Interviewer: The target is a SnoaL-like domain-containing protein from Gemmatimonadota.

Target sequence: MSSADLERARLLERHESHVKAWNDFDLGALGQIYDPGCHIFDTIPPPAFQSLKDFLEHLTPRLQAFTSFSLRTFDHMVRINEQPVSSVGWILSRYEVEARRGAGVHRRNGRWTEIYERQGDDWKLVHLHSSDDPAEG

Starting minibinder: DLAAEILIAILRALIENGPNPEFAKKQIRGLAKNHPDAFEEAKERLRSNGGSDESREVAELLRRLLRES

Modelled complex:
Amino acid sequence: MSSADLERARLLERHESHVKAWNDFDLGALGQIYDPGCHIFDTIPPPAFQSLKDFLEHLTPRLQAFTSFSLRTFDHMVRINEQPVSSVGWILSRYEVEARRGAGVHRRNGRWTEIYERQGDDWKLVHLHSSDDPAEG
Amino acid sequence: DLAAEILIAILRALIENGPNPEFAKKQIRGLAKNHPDAFEEAKERLRSNGGSDESREVAELLRRLLRES
């Protein structure tokens, strides 16, 4: 198995951990996966965060409001730079979220772009772009 | 590797924005179990930075939760 094949597999495993952290509402795992300087585009206000600290501060009360939350991703495309050393990776995927808050059930479908930077033996998320699918006109 | 400063930010957010004590307990227990070195460093930083109002509030919450367990 080539070095690039191994790094793509590790990146996909990191993505799976990212999805699990959301499904578990595991703030510690999110804090480990995201780089402290991560830039995030979100689907609801505020539309962007310039740091992990700001994102986690906003996210924490939002997560407490949910009684259930399910995220899955599919149609994954996993890429890395291969020369001279793999230092940037990206994963494109589609997502489906189903969440319950009070009596309401909310379903969102969209697309994720995850950009990772290699930091030692680890892949850290440096950018997340969440974009809901367009509404039927 | 969870950084201690990120863990402190999580603890502060749980106190300031969390009227749900069961959610906060779950998160704090998970942080202590899964990130023990960062958790111990965060506790030490909160003790040594006892002059800030936020640091005192976080330290107080941790005291109450540790006493309950």

Designer: Every structure and binding outcome here comes from computation rather than experiment.

Interviewer: What does Leu2→Glu/Leu14→Tyr do to the binder?

Designer: It is expected to make a much weaker binder, so the start remains the parent sequence. Both leucines sit in helix 1, with Leu2 against target Gly31 and Gln32, and Leu14 against target Thr60. A charge and a bulky ring may suit these spots poorly, but the variant has no reliable placement to inspect.

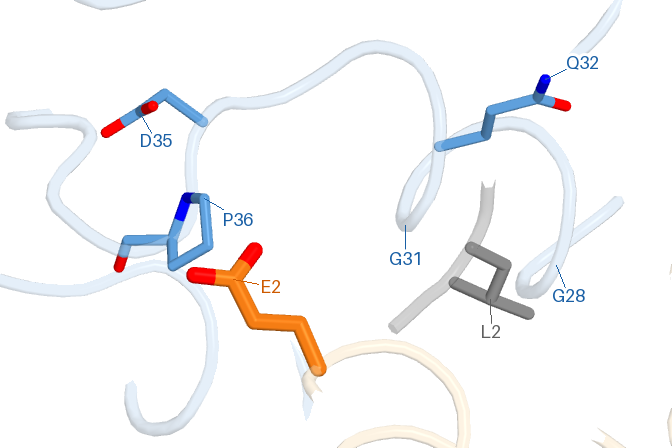
Leu2→Glu near target Gly31, Gln32 and Pro36, with the old side chain gray, the new one orange and target residues blue. Only one of the repeated predictions is pictured each time, with dashes for its possible hydrogen bonds; the text follows the consensus of the predictions, so the two can differ.

Interviewer: How about Asn20→Tyr/Gln27→Tyr?

Designer: A far weaker binder is expected, with no dependable bound structure. The binder's loop residue Asn20 rests against target Gln64, while Gln27, in helix 2, hydrogen-bonds to the backbone of target Phe25 and Leu27. Large rings probably cannot reproduce the fit of these amides.

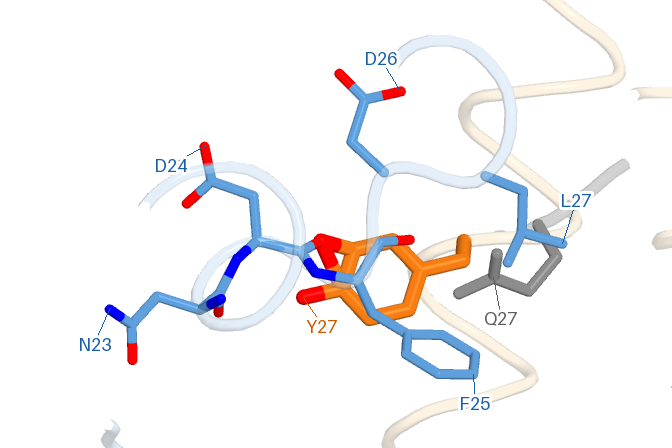
Gln27→Tyr beside target Phe25, Asp26 and Leu27.

Interviewer: And Asp1→Ser/Asn20→Pro?

Designer: That is also expected to be a much weaker binder, and its position on the target is uncertain. Binder Asp1 only grazes target Gln32 and Lys124. Proline removes the amide that meets target Gln64 and restricts the loop's backbone, making it the likelier cause, though the trial doesn't separate the two.

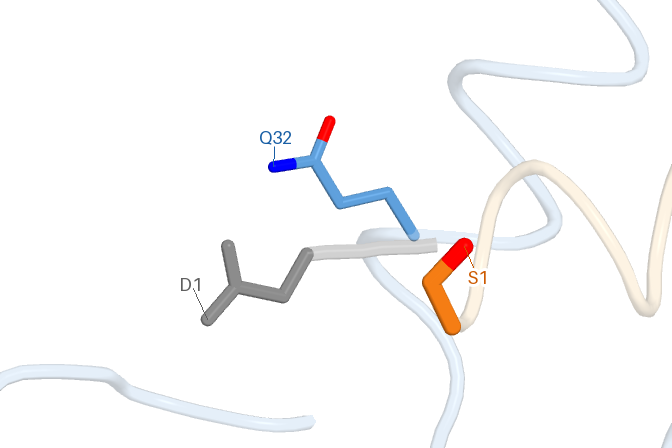
Asp1→Ser near target Gln32.

Interviewer: What comes of Ala9→Val/Leu31→Tyr?

Designer: It is expected to be a stronger binder and becomes the parent sequence. In helix 1, valine keeps alanine's contact with target Lys53 and also reaches Glu57. In helix 2, leucine only brushes target Gly28, whereas tyrosine lies against it and hydrogen-bonds to its backbone, which glycine leaves accessible. Either change could help. Other contacts shift too: binder Leu2 gains target Pro36 and Lys53, while binder Gln27 loses its hydrogen bond to target Leu27.

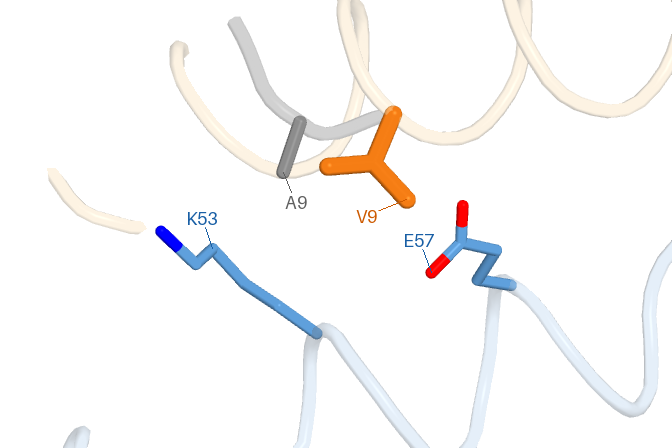
Ala9→Val beside target Lys53 and Glu57.

Interviewer: With those carried forward, what about Leu14→Ile/Gly30→Leu?

Designer: An equally strong binder is expected, more or less, so neither change is kept. Isoleucine draws back from target Thr60 and Gln64. In helix 2, Leu30 reaches target Asp26 where glycine has no steady contact, and binder Asn34 gains a hydrogen bond to that aspartate. The gains and losses may cancel, or all be minor.

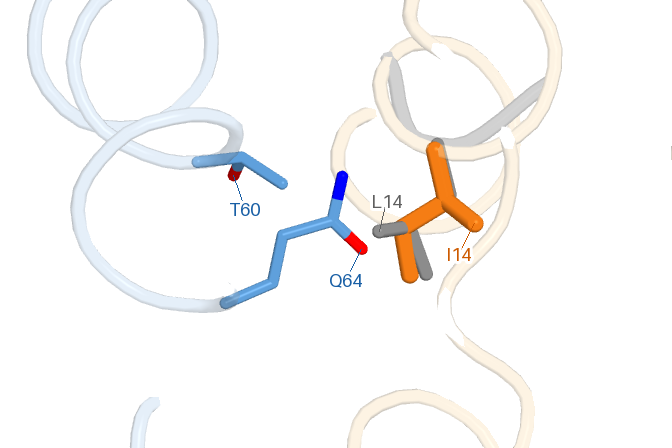
Leu14→Ile beside target Thr60 and Gln64.

Interviewer: How does Leu2→Tyr/Ile6→Leu fare?

Designer: It is expected to be a weaker binder. Tyrosine keeps leucine's contacts, adds target Leu52 and hydrogen-bonds to the backbone of target Lys53. A turn along helix 1, however, Ile6 fits a hydrophobic patch of target Leu27, Leu52 and Leu56, while its replacement meets only Lys53 and Leu56. Poorer coverage of that patch may outweigh the additions.

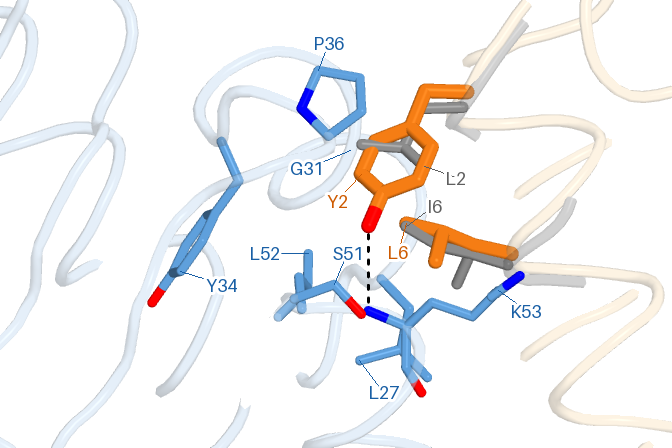
Leu2→Tyr/Ile6→Leu with target Leu27, Pro36, Leu52 and Lys53.

Interviewer: What happens with Leu14→Gly/Gln27→Ile?

Designer: The expectation is a weaker binder. Glycine gives up side-chain packing against target Thr60 and Gln64, although its backbone hydrogen-bonds to the latter. Isoleucine touches target Phe25 and Leu27 but cannot supply glutamine's hydrogen bond to the Phe25 backbone. Binder Ile6 also loses target Leu27, and new contacts from binder Ile15 and Pro19 apparently don't compensate.

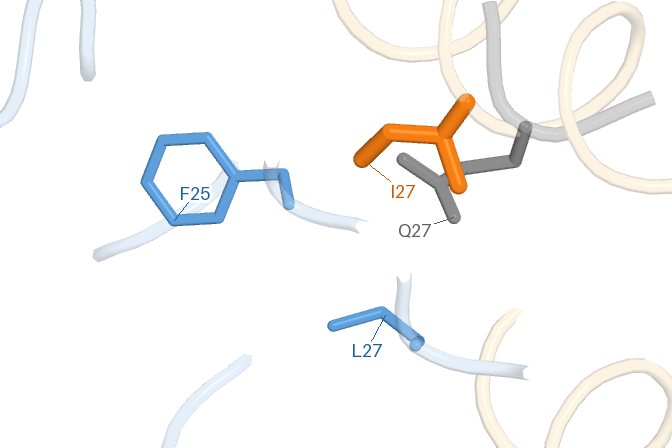
Gln27→Ile beside target Phe25 and Leu27.

Interviewer: And the trial with Ile10→Phe/Phe23→Tyr?

Designer: That variant is expected to be a far weaker binder and cannot be placed reliably. In the parent sequence, Ile10 of helix 1 touches target Leu27, and Phe23 of helix 2 nestles among target Phe25, Leu63 and Gln64. Both replacements are larger, so crowding is plausible, as is a cost for burying tyrosine's hydroxyl.

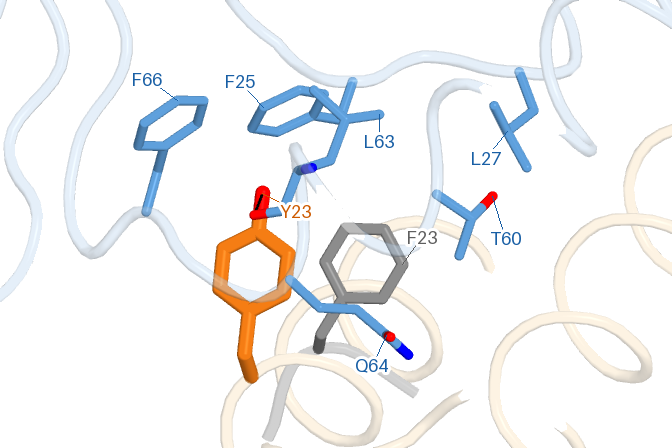
Phe23→Tyr among target Phe25, Leu63 and Gln64.

Interviewer: What about Tyr31→Arg/His35→Leu?

Designer: A much weaker binder is expected, with no trustworthy bound arrangement. The changes remove the ring lying against target Gly28, along with a loop histidine that hydrogen-bonds to target Asp26, Gln32 and the Ala29 backbone. Leucine's side chain cannot form those bonds, and flexible arginine may be a poor substitute for the ring.

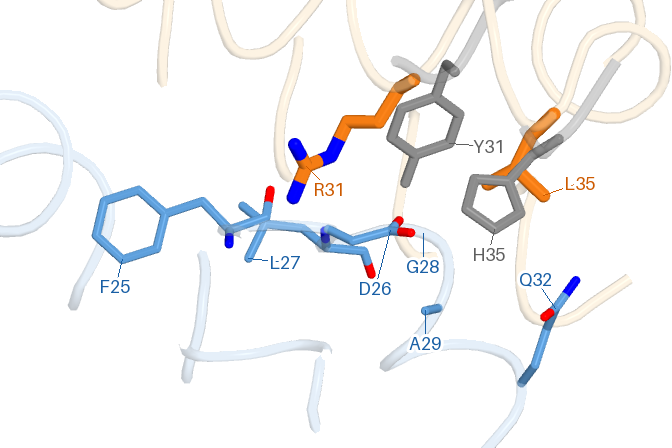
Tyr31→Arg/His35→Leu near target Asp26, Gly28, Ala29 and Gln32.

Interviewer: Where does Val9→Asp/Phe23→Val lead?

Designer: To what is expected to be a far weaker binder. Its contacts are unresolved, but aspartate would put a negative charge near target Glu57, albeit also near Lys53. Valine is probably too short to fill phenylalanine's place between target Phe25 and Leu63.

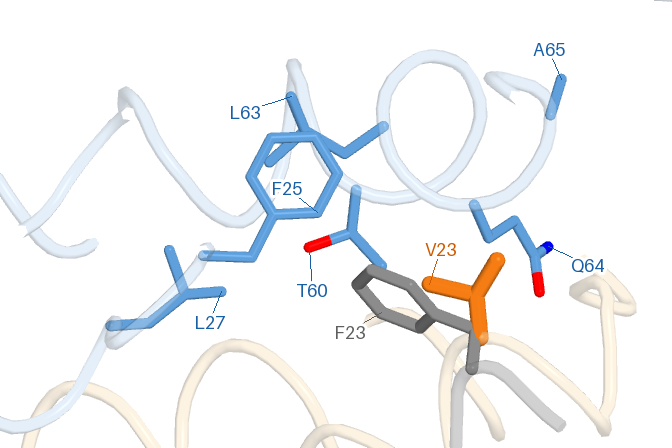
Phe23→Val with target Phe25, Leu63 and Gln64.

Interviewer: And Phe23→Asp/Lys26→Gln?

Designer: Again, a much weaker binder is expected, without a credible placement. Aspartate would bring a charge into largely hydrophobic surroundings, where shedding water is costly. Also in helix 2, Lys26 hydrogen-bonds to the backbone of target Asp24, which the shorter glutamine may not reach.

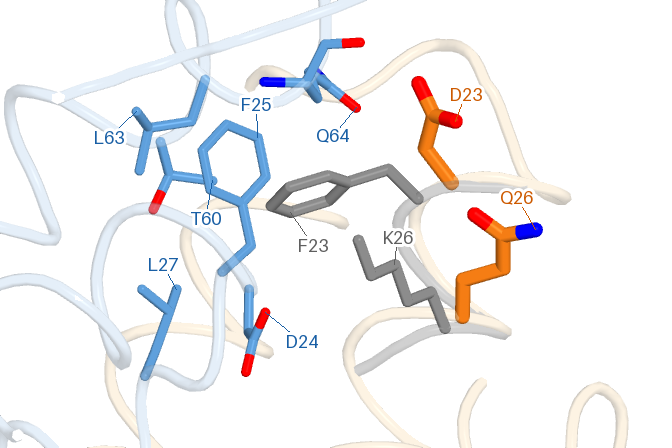
Phe23→Asp/Lys26→Gln near target Asp24, Phe25 and Leu63.

Interviewer: What is the prediction for Leu2→Val/Lys26→Met?

Designer: It is expected to be a far weaker binder. Valine has less reach than the leucine spanning target Gly31, Pro36 and Lys53, and methionine lacks lysine's amino group for bonding to target Asp24. With no settled structure for the variant, the size of the drop is hard to explain.

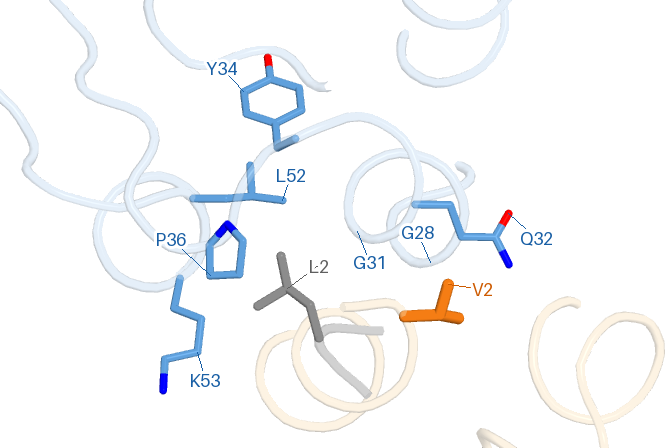
Leu2→Val near target Gly31, Pro36 and Lys53.

Interviewer: How about Asn20→Thr/His35→Val?

Designer: These loop changes are expected to give a much weaker binder, whose placement is unclear. In the current parent sequence, Asn20 hydrogen-bonds with target Gln64, using the backbone on each side, and branched threonine may disturb that geometry. Valine cannot replace histidine's polar links to target Asp26, Ala29 and Gln32.

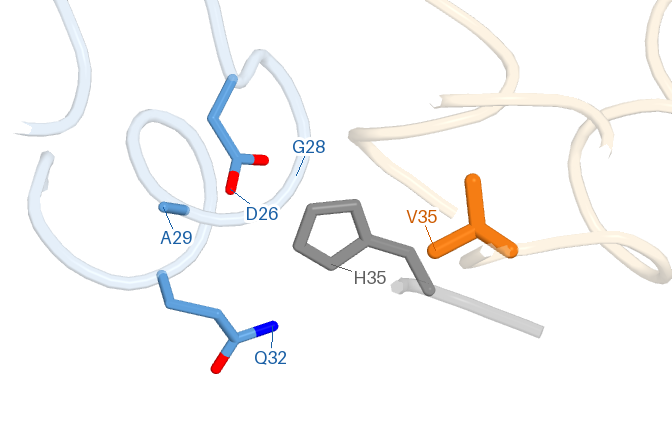
His35→Val beside target Asp26, Gly28, Ala29 and Gln32.

Interviewer: What does Ala32→Lys/Leu61→Phe do?

Designer: A stronger binder is expected, and both changes join the parent sequence. Neither position, in helices 2 and 4 respectively, touches the target steadily before or after, and binder His35 loses its hydrogen bond to target Gln32. The contacts don't explain the gain, though an effect on the binder's own fold is possible.

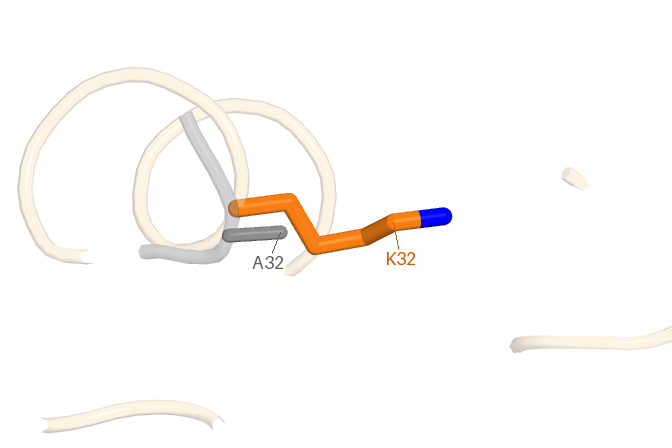
Ala32→Lys, with no target residue close enough to be drawn.

Interviewer: From there, what about Pro19→Ser/Gln27→Trp?

Designer: That is expected to be a much weaker binder. Binder position 19 only skims target Gln64 either way. Tryptophan keeps a hydrogen bond to the backbone of target Phe25 but loses glutamine's packing against target Leu27. The bulky ring may fit badly, or the loop may loosen without proline.

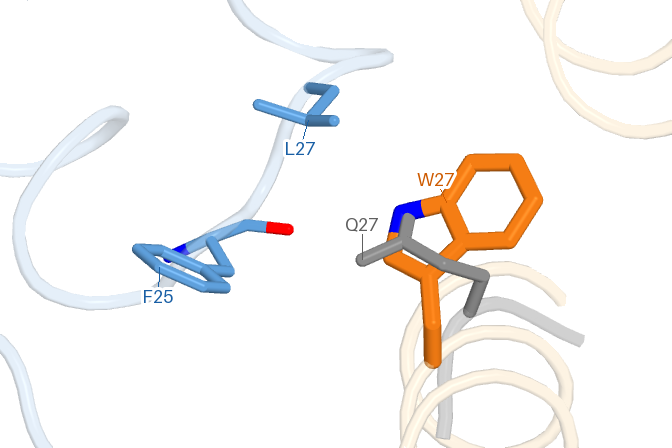
Gln27→Trp beside target Phe25 and Leu27.

Interviewer: And Phe23→Leu/Asn34→Gln?

Designer: The pair is expected to yield a far weaker binder, with no reliable bound structure. Binder Asn34 hardly meets target Asp26, so suspicion falls on losing the ring against target Phe25, Leu63 and Gln64. Leucine is hydrophobic too, which suggests that shape matters here, although Phe23 is never changed alone.

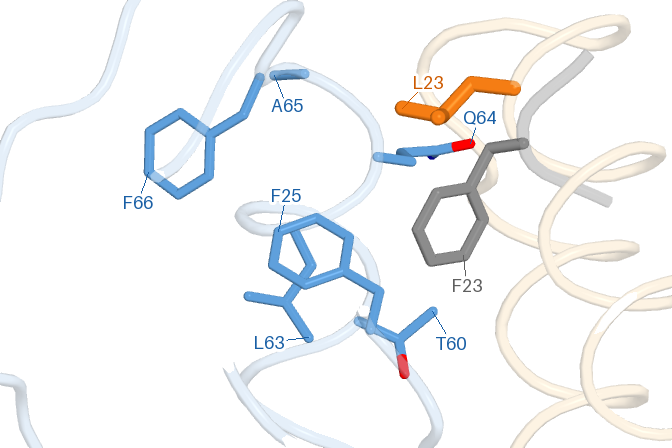
Phe23→Leu among target Phe25, Leu63 and Gln64.

Interviewer: What does Leu2→Tyr/Ile6→Leu do now that the parent sequence has Lys32 and Phe61?

Designer: As before, a weaker binder is expected. Tyrosine hydrogen-bonds to the backbone of target Leu52 and Lys53. This time binder Leu6 holds on to target Leu52 as well as Leu56, but it still trades target Leu27 for Lys53, a swap common to both trials.

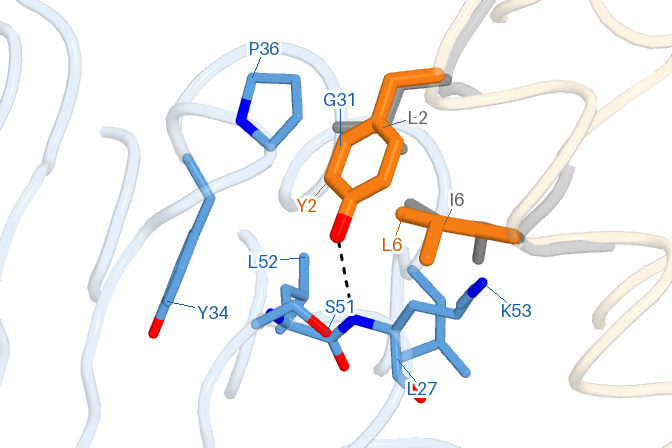
Leu2→Tyr/Ile6→Leu near target Leu27, Gly31, Leu52 and Lys53.

Interviewer: And if the pairing is Leu2→Tyr/Gly30→Leu?

Designer: It is expected to be about as strong a binder as the parent sequence, which stays. Tyrosine makes the same backbone bonds, and Leu30 again meets target Asp26, so added contacts need not improve predicted binding. The result points toward Ile6→Leu as the earlier liability, unless Leu30 is masking a cost of tyrosine.

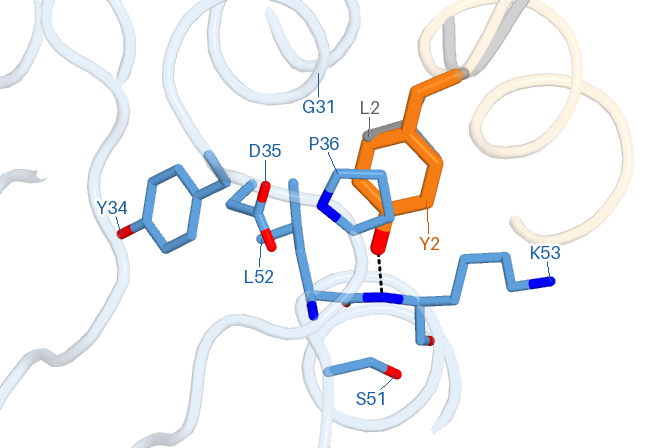
Leu2→Tyr beside target Gly31, Pro36, Leu52 and Lys53.

Interviewer: What about Ala3→Met/Ile6→Leu?

Designer: This is expected to be a weaker binder. In helix 1, methionine touches target Gly31 and Gln32 in place of alanine's Gly28, and binder His35 loses its packing against target Asp26. Binder Leu6 once more misses target Leu27. Isoleucine branches closer to the backbone than leucine, which may be what suits that patch.

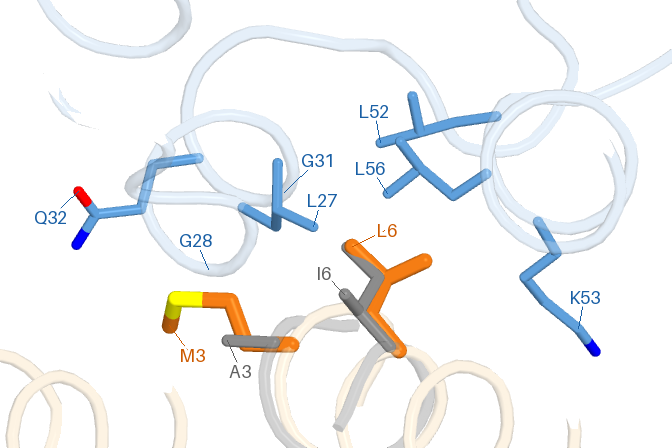
Ala3→Met/Ile6→Leu with target Leu27, Gly31, Gln32, Leu52 and Leu56.

Interviewer: Which design is best overall?

Designer: The one carrying Ala9→Val/Leu31→Tyr/Ala32→Lys/Leu61→Phe. It is expected to be a much stronger binder than the start, and its interface is predicted with confidence.

Final sequence: DLAAEILIVILRALIENGPNPEFAKKQIRGYKKNHPDAFEEAKERLRSNGGSDESREVAEFLRRLLRES

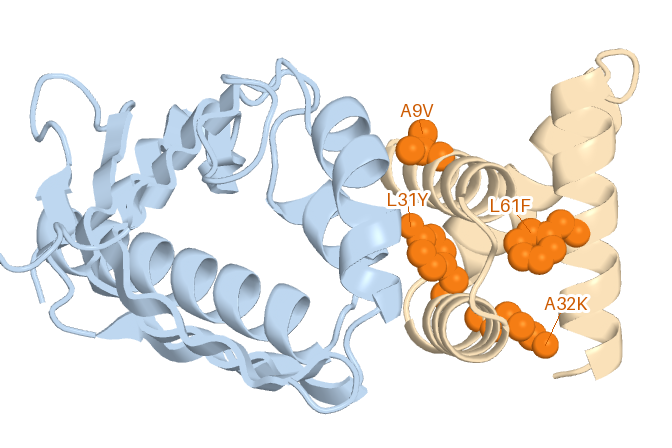
The final complex, with the target pale blue, the binder pale orange and side chains that differ from the start as orange spheres.

Interviewer: So what does this target want from a binder?

Designer: The predictions favor a hydrophobic face on helix 1: Ile6 against target Leu27, Leu52 and Leu56, Ile10 against target Leu27, and Val9 against target Lys53 and Glu57. Binder Glu5 adds a salt bridge to that lysine. Position 2 seems to accept leucine or tyrosine, and position 14 leucine or isoleucine.

On helix 2, they favor Phe23 between target Phe25 and Leu63, a slim polar Gln27 bonding to the target backbone, and Tyr31 over target Gly28. In the loops, they favor hydrogen-bonding residues, with Asn20 at target Gln64 and His35 at target Asp26 and Ala29. Away from the interface, binder Lys32 and Phe61 are favored as a pair.

Because the changes all come in pairs, each single-position preference is an inference. Still, the predictions argue against leucine at binder position 6, any tested replacement of Asn20 or Phe23, aromatic or branched hydrophobic side chains at 27, and aliphatic ones at 35.